Shaping a nanobody against a single-stranded DNA-binding protein

A tyrosine on a beta strand, offering both an aromatic face and a hydroxyl group, is the landmark of this site on the single-stranded DNA-binding protein of Thioalkalivibrio. Every structure and binding outcome here comes from computation, not measurement.

Target: MAAGGDAMIYASVHGRLGADPVAGETKTGKPMVRASVAIDVTPHNAEEPVWVSLLAFGAAAEALDRAAKGEMVTAQGRMTRGRYTGRDGSLRESWTLIPDAVLTARSARPSGKRRATA

Starting nanobody: QVKLQQSGGGLVQPGGSLRLSCAASESNPILYDMGWYRQAPGNQRELVATIDPLGEIDYADSVKGRFTISRDNAKNTVYLQMNNLEPGDTAVYYCNLRDRFKKSGPKDYWGQGTQVTVSS

Backbone model:
């Protein structure tokens, strides 16, 4: 059940993984996977993509873990903004999405098709 | 390489309150378990409170109802509000971040520790 009691950002993002997903487990042994998605948001003059961190659990984690660096993924869920200080002392923003659903070429398409990396 | 910087602590009379703070840098702490442990002289370090990426919280029985852990993502900081302090709460308090994404099993990172003394 994704909907919470408070106002929130619920978003859907579509973009390429910047690296292979990294798997772990919660303290109770449930699958947990993190990844970063690069989103190309400017058709005119993009300096850098917008990055969104994915933090997936359970079935969504298993789906995400099948994807690889450079692969297009779509994820939807609640999204939060955080801040932290980088190694160079700069204040950085982070966006984290905890998905209800993750779709990749492997999870959405029968094997044998050649459209996995669009 | 997460870095944890603690603040707060000090000397307080029984029944008093303190708030500990722990700011994380070089990584987004929302991805990890964060928590507080404490160690009194001659004792092993013990869990006080944790909060996981889903926001689920656990407390040691000895502090339930008196201590509250919280997280402020806008400041990348976890807090421990300690109310109704007792002499038995005297210890060095350590902030912890646990990274469960390591192949070798969970890896802990620790803050520098801060002394809390509850005394008349």

Numbering runs sequentially along each chain, without an antibody scheme. All swaps are in the binder, and each step is made from, and compared with, the best design so far.

The first step is p.Pro53Val + p.Leu54Ile + p.Arg100Lys. In CDR2, Pro53 rests on the target's Leu55 and Leu54 on its Phe57, while Arg100 in CDR3 lies along target Thr26, Lys27 and Met32. The combination is expected to reduce affinity sharply. No reliable binding arrangement emerges, so contacts cannot apportion the loss, and the starting design stays.

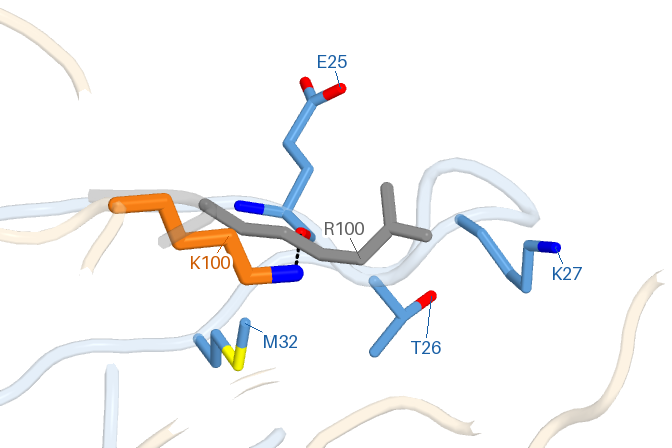
The p.Arg100Lys swap, old side chain gray and new orange, with target Glu25, Thr26, Lys27 and Met32 in blue. These views use one predicted model apiece and draw its polar contacts as dashes; the description keeps to bonds found in a majority of the models.

Next comes p.Ser27Asp + p.Asn28Ser + p.Arg100Thr. In CDR1, Ser27 grazes target Tyr84, while Asn28 leans on it and hydrogen-bonds to target Ser94 and Thr96; Arg100 sits as before. A large reduction in affinity is expected, and the set is dropped. Asp27 and Ser28 only brush the target, and Thr100 shifts to target Gly24 and Glu25, bonding to the latter's backbone. Shortening the side chains at 28 and 100 plausibly costs more than new contacts elsewhere repay.

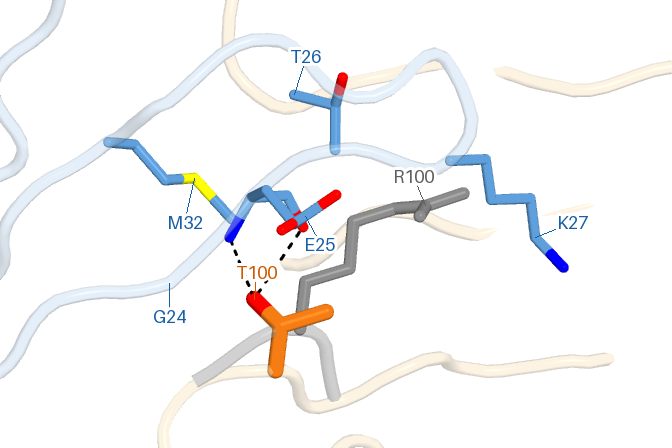
The p.Arg100Thr swap, with target Gly24, Glu25, Thr26, Lys27 and Met32.

With p.Asn28Trp, only the asparagine that meets target Tyr84, Ser94 and Thr96 changes. This is expected to reduce affinity, so Asn28 stays. The tryptophan merely skims Ser94, and backbone hydrogen bonds from binder Glu26 to target Thr85 and binder Asn73 to target Arg83 disappear. Its bulk probably pushes the binder off this strand.

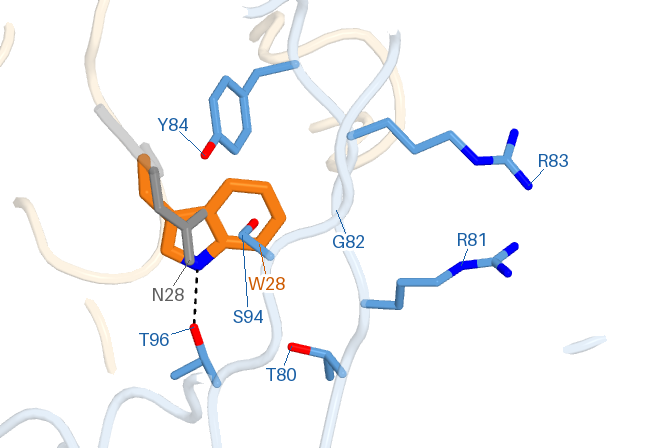
The p.Asn28Trp swap, with target residues including Arg83, Tyr84, Ser94 and Thr96.

The step p.Asn28Asp + p.Pro53Val + p.Leu54Glu alters that same asparagine and the CDR2 pair on target Leu55 and Phe57. It is expected to enhance affinity and becomes the best design so far. Asp28 still lies on target Tyr84 and bonds to Ser94, Val53 meets Phe57, and Glu54 touches Phe57 while forming a salt bridge with target Lys30. Binder Leu31 also reaches target Arg34, and binder Asp52 settles against target Lys27. CDR2 may be better seated, though no individual swap can claim the gain.

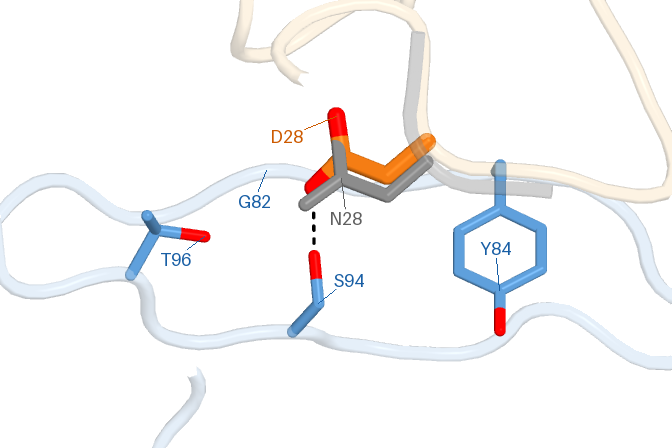
The p.Asn28Asp swap, with target Gly82, Tyr84, Ser94 and Thr96.

In p.Ile30Tyr + p.Val53Phe + p.Arg100Lys, the outgoing residues touch, respectively, target Thr96, Phe57 and the patch of Thr26, Lys27 and Met32. Together the swaps are expected to reduce affinity severely and are discarded. The model finds no convincing placement for the binder. The added rings may crowd the interface, but their effect cannot be separated from the lysine's.

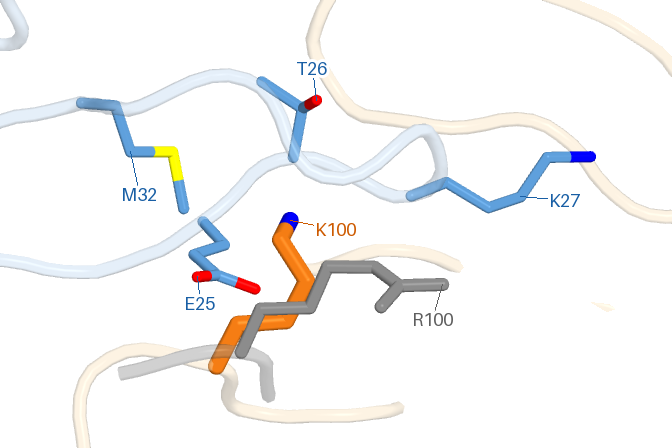
The p.Arg100Lys swap, with target Glu25, Thr26, Lys27 and Met32.

Now consider p.Leu31Ile + p.Thr50Pro + p.Asp52Glu. Leu31 contacts target Arg34 and Leu55, Thr50 grazes target Lys27, and Asp52 forms a salt bridge with that lysine. Reduced affinity is expected, and none of these is kept. Ile31 loses Leu55, Pro50 has no lasting contact, and Glu52 touches Lys27 without the bridge. Altered branching at 31 could spoil the fit, and proline could strain the binder's backbone.

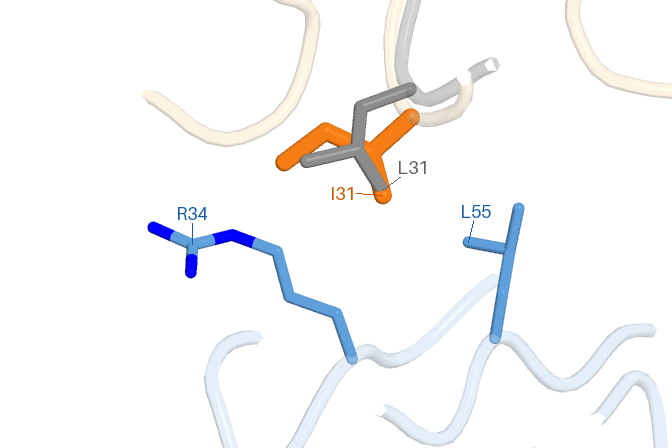
The p.Leu31Ile swap, with target Arg34 and Leu55.

The swap p.Leu31Phe replaces the same leucine against target Arg34 and Leu55. It is expected to enhance affinity and is carried forward. The ring keeps those partners and extends to target Thr96. A broad nonpolar face probably covers this part of the sheet more fully than leucine does.

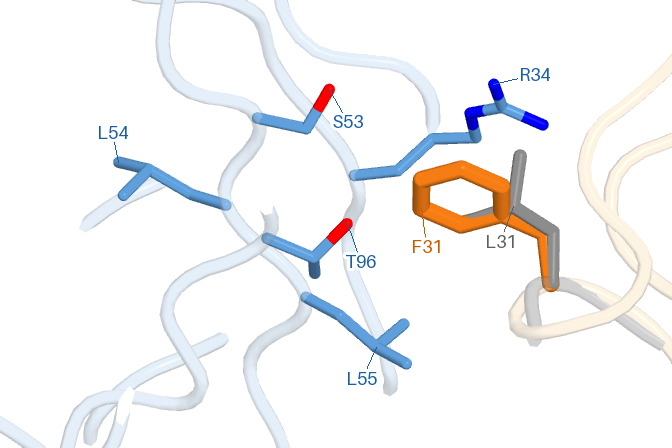
The p.Leu31Phe swap, with target Arg34, Ser53, Leu54, Leu55 and Thr96.

In CDR3, p.Lys103Ala changes a residue with no lasting hold on the target. Affinity is expected to stay about the same, and Lys103 remains. Alanine makes no steady contact either, which suggests the position lies outside the interface.

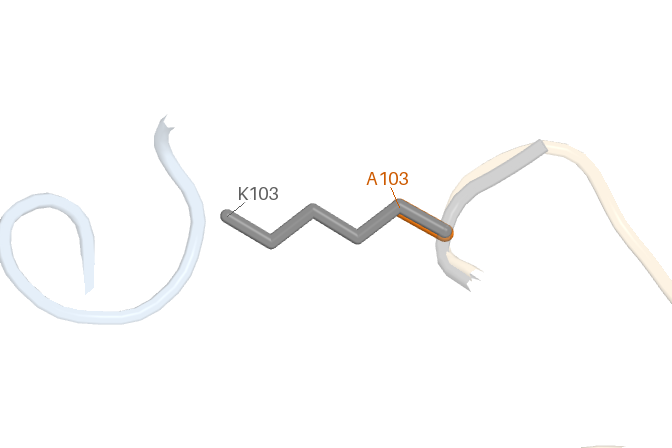
The p.Lys103Ala swap, with no target residue near enough to draw.

The step p.Glu54His replaces the glutamate that touches target Phe57 and pairs with Lys30. A steep reduction in affinity is expected, so Glu54 stays. No dependable complex is predicted, leaving the cause uncertain; a rigid, polar ring may fit poorly between these neighbours.

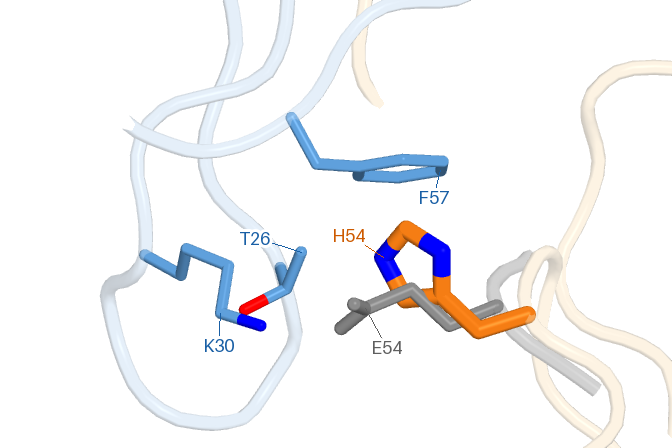
The p.Glu54His variant laid onto the earlier design's pose, with target Thr26, Lys30 and Phe57.

In p.Gly55Asp + p.Phe101Trp + p.Pro106Leu, only Phe101 has steady partners: target Val22, Ala23, Gly24, Met32, Val33, Arg34 and Leu55. The set is expected to leave affinity essentially unchanged and is not adopted. Trp101 covers the same surface, while Asp55 and Leu106 stay clear. Binder Lys102 gains a backbone hydrogen bond to target Ala23, but Arg100 loses target Met32. The patch apparently accommodates either aromatic ring.

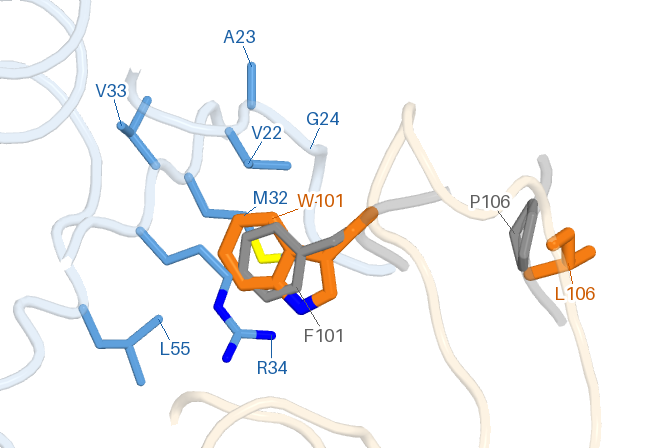
The p.Phe101Trp and p.Pro106Leu swaps, with target residues including Val22, Met32, Arg34 and Leu55.

Back in CDR1, p.Pro29Ile replaces a proline that makes no steady contact with the target. The swap is expected to enhance affinity and joins the best design so far. Ile29 has no steady partner either, and Phe101 loses target Gly24, so contacts do not explain the gain. Releasing proline's backbone constraint may help the loop settle.

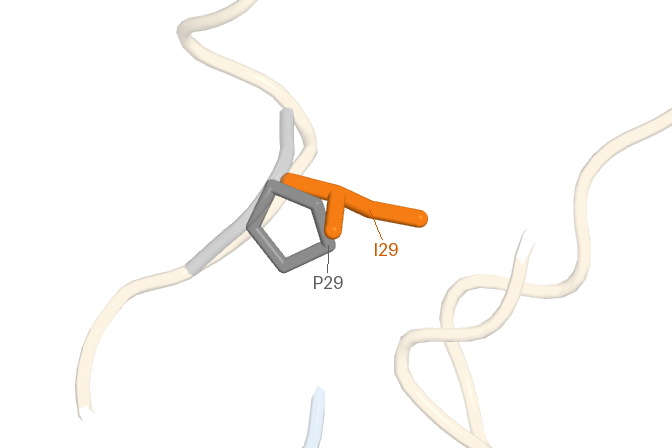
The p.Pro29Ile swap, with no target residue near enough to draw.

With p.Glu54Leu, the glutamate beside target Lys30 and Phe57 changes again. Little difference in affinity is expected, and Glu54 is retained. Leucine gives up the salt bridge but nestles against target Thr26 and Phe57. Nonpolar contact seems able to replace the charge pair, so lost charge alone is unlikely to explain the histidine result.

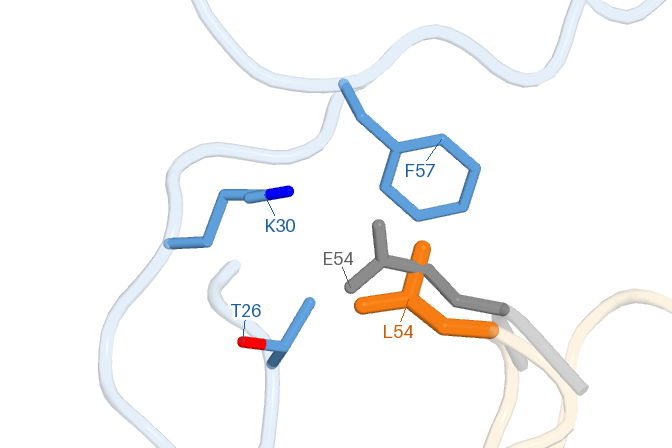
The p.Glu54Leu swap, with target Thr26, Lys30 and Phe57.

The swap p.Glu26Asp shortens a residue that leans on target Arg87 and shares a backbone hydrogen bond with target Thr85. Affinity is expected to hold level, so Glu26 stays. Aspartate preserves these contacts and adds a hydrogen bond to the backbone of Arg87. The pairing with Thr85 uses main-chain atoms, which probably makes side-chain length secondary.

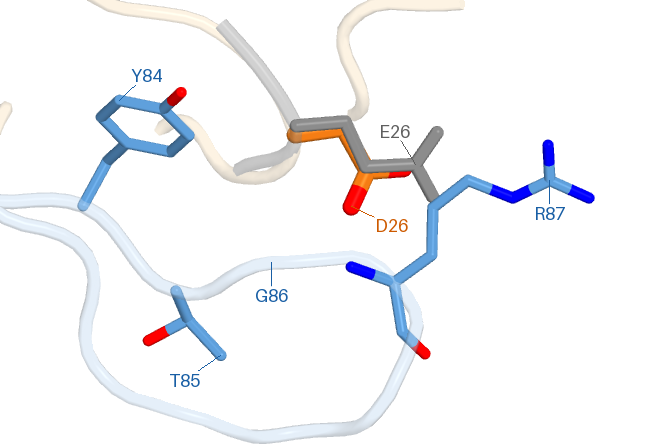
The p.Glu26Asp swap, with target Tyr84, Thr85, Gly86 and Arg87.

Applied alone, p.Arg100Lys tests the arginine lying along target Thr26, Lys27 and Met32. It is expected to reduce affinity and is set aside. Lysine keeps Met32 and bonds to the backbone of target Glu25, but leaves Thr26 and Lys27, and binder Asp52 loses its salt bridge. Since the charge is conserved, arginine's reach and flat tip probably matter. This swap may also have contributed to the earlier losses that included it.

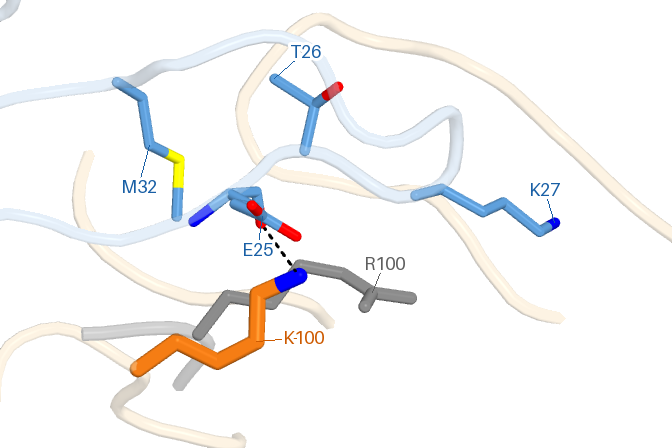
The p.Arg100Lys swap, with target Glu25, Thr26, Lys27 and Met32.

The step p.Val53Ser changes the valine resting against target Phe57. No appreciable shift in affinity is expected, and Val53 remains. The serine only skims target Met32, Leu55 and Phe57, and binder Asp52 again parts from target Lys27. Neither valine's contact nor that salt bridge appears essential.

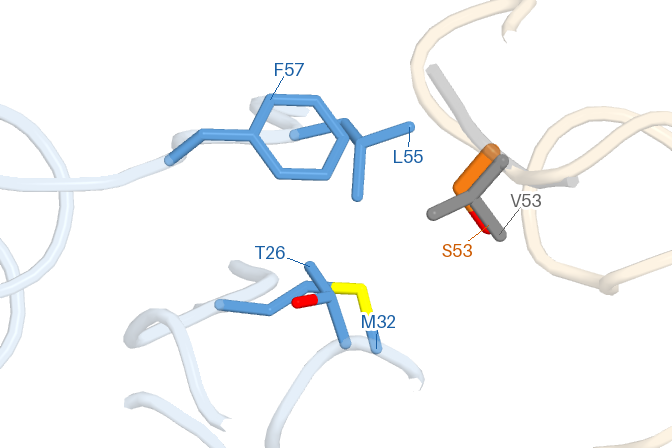
The p.Val53Ser swap, with target Thr26, Met32, Leu55 and Phe57.

In p.Phe31Tyr + p.Val53Trp + p.Glu54Tyr, the outgoing Phe31 touches target Arg34, Ser53, Leu55 and Thr96, while Val53 and Glu54 share target Phe57 and Glu54 pairs with Lys30. These swaps are expected to reduce affinity greatly and are dropped. Tyr31 hydrogen-bonds to target Ser53 but leaves Leu55 and Thr96. Trp53 meets Leu55 and Phe57, Tyr54 keeps only Phe57, and the salt bridges from positions 52 and 54 vanish. Crowding is plausible, though no single swap can be blamed.

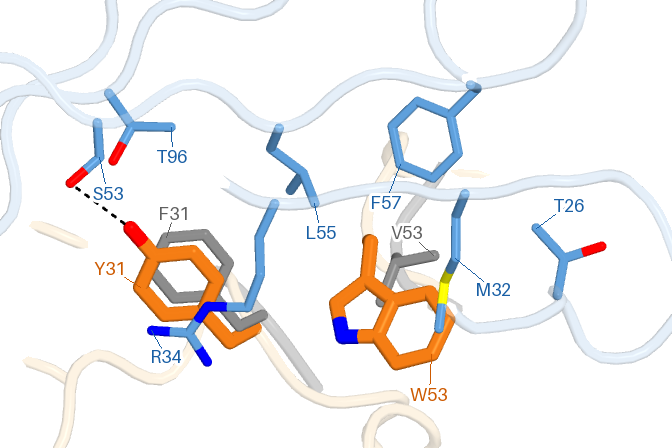
The p.Phe31Tyr and p.Val53Trp swaps, with target residues including Arg34, Ser53, Leu55, Phe57 and Thr96.

The swap p.Asp28Asn replaces the aspartate that lies against target Tyr84 and hydrogen-bonds to Ser94. Affinity is expected to be much the same, and Asp28 stays. Asparagine keeps the ring contact and the hydrogen bond, suggesting that shape and polarity count here more than charge.

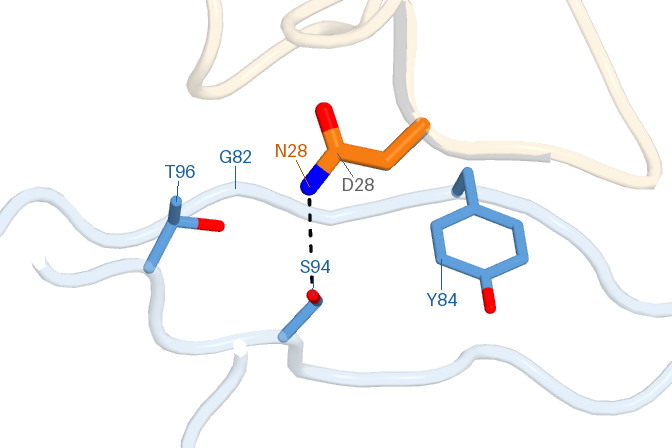
The p.Asp28Asn swap, with target Gly82, Tyr84, Ser94 and Thr96.

The best design overall carries p.Asn28Asp + p.Pro29Ile + p.Leu31Phe + p.Pro53Val + p.Leu54Glu. Its interface is confidently modelled, and the swaps together are expected to enhance affinity greatly over the start.

Final nanobody: QVKLQQSGGGLVQPGGSLRLSCAASESDIIFYDMGWYRQAPGNQRELVATIDVEGEIDYADSVKGRFTISRDNAKNTVYLQMNNLEPGDTAVYYCNLRDRFKKSGPKDYWGQGTQVTVSS

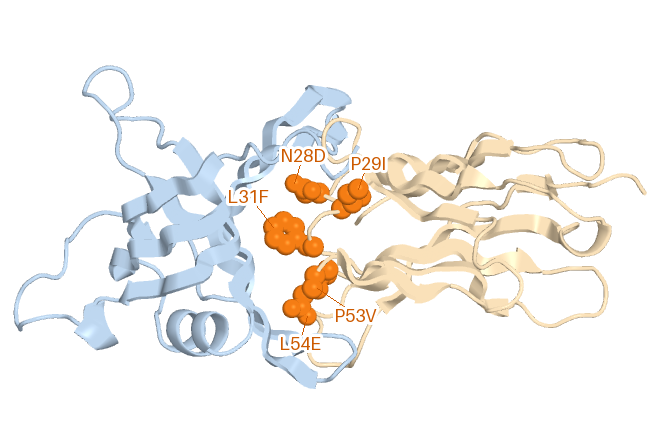
The final complex, target pale blue and binder pale orange, with side chains that differ from the start as orange spheres.

For this target, the predictions favor a binder with aromatic rings on the sheet around target Arg34 and Leu55: phenylalanine at 31, and phenylalanine or tryptophan at 101. They favor aspartate or asparagine at 28 against target Tyr84 and Ser94, and arginine at 100 along target Thr26, Lys27 and Met32. Binder positions 26 and 73 supply backbone bonds to target Thr85 and Arg83, while isoleucine is preferred to proline at 29 despite lacking steady contact. Beside target Phe57, valine or serine suits position 53, and glutamate or leucine suits 54.

The predictions argue against tryptophan at 28, histidine at 54 and lysine at 100. Large rings at 53 also warrant caution, although they appear only alongside other swaps.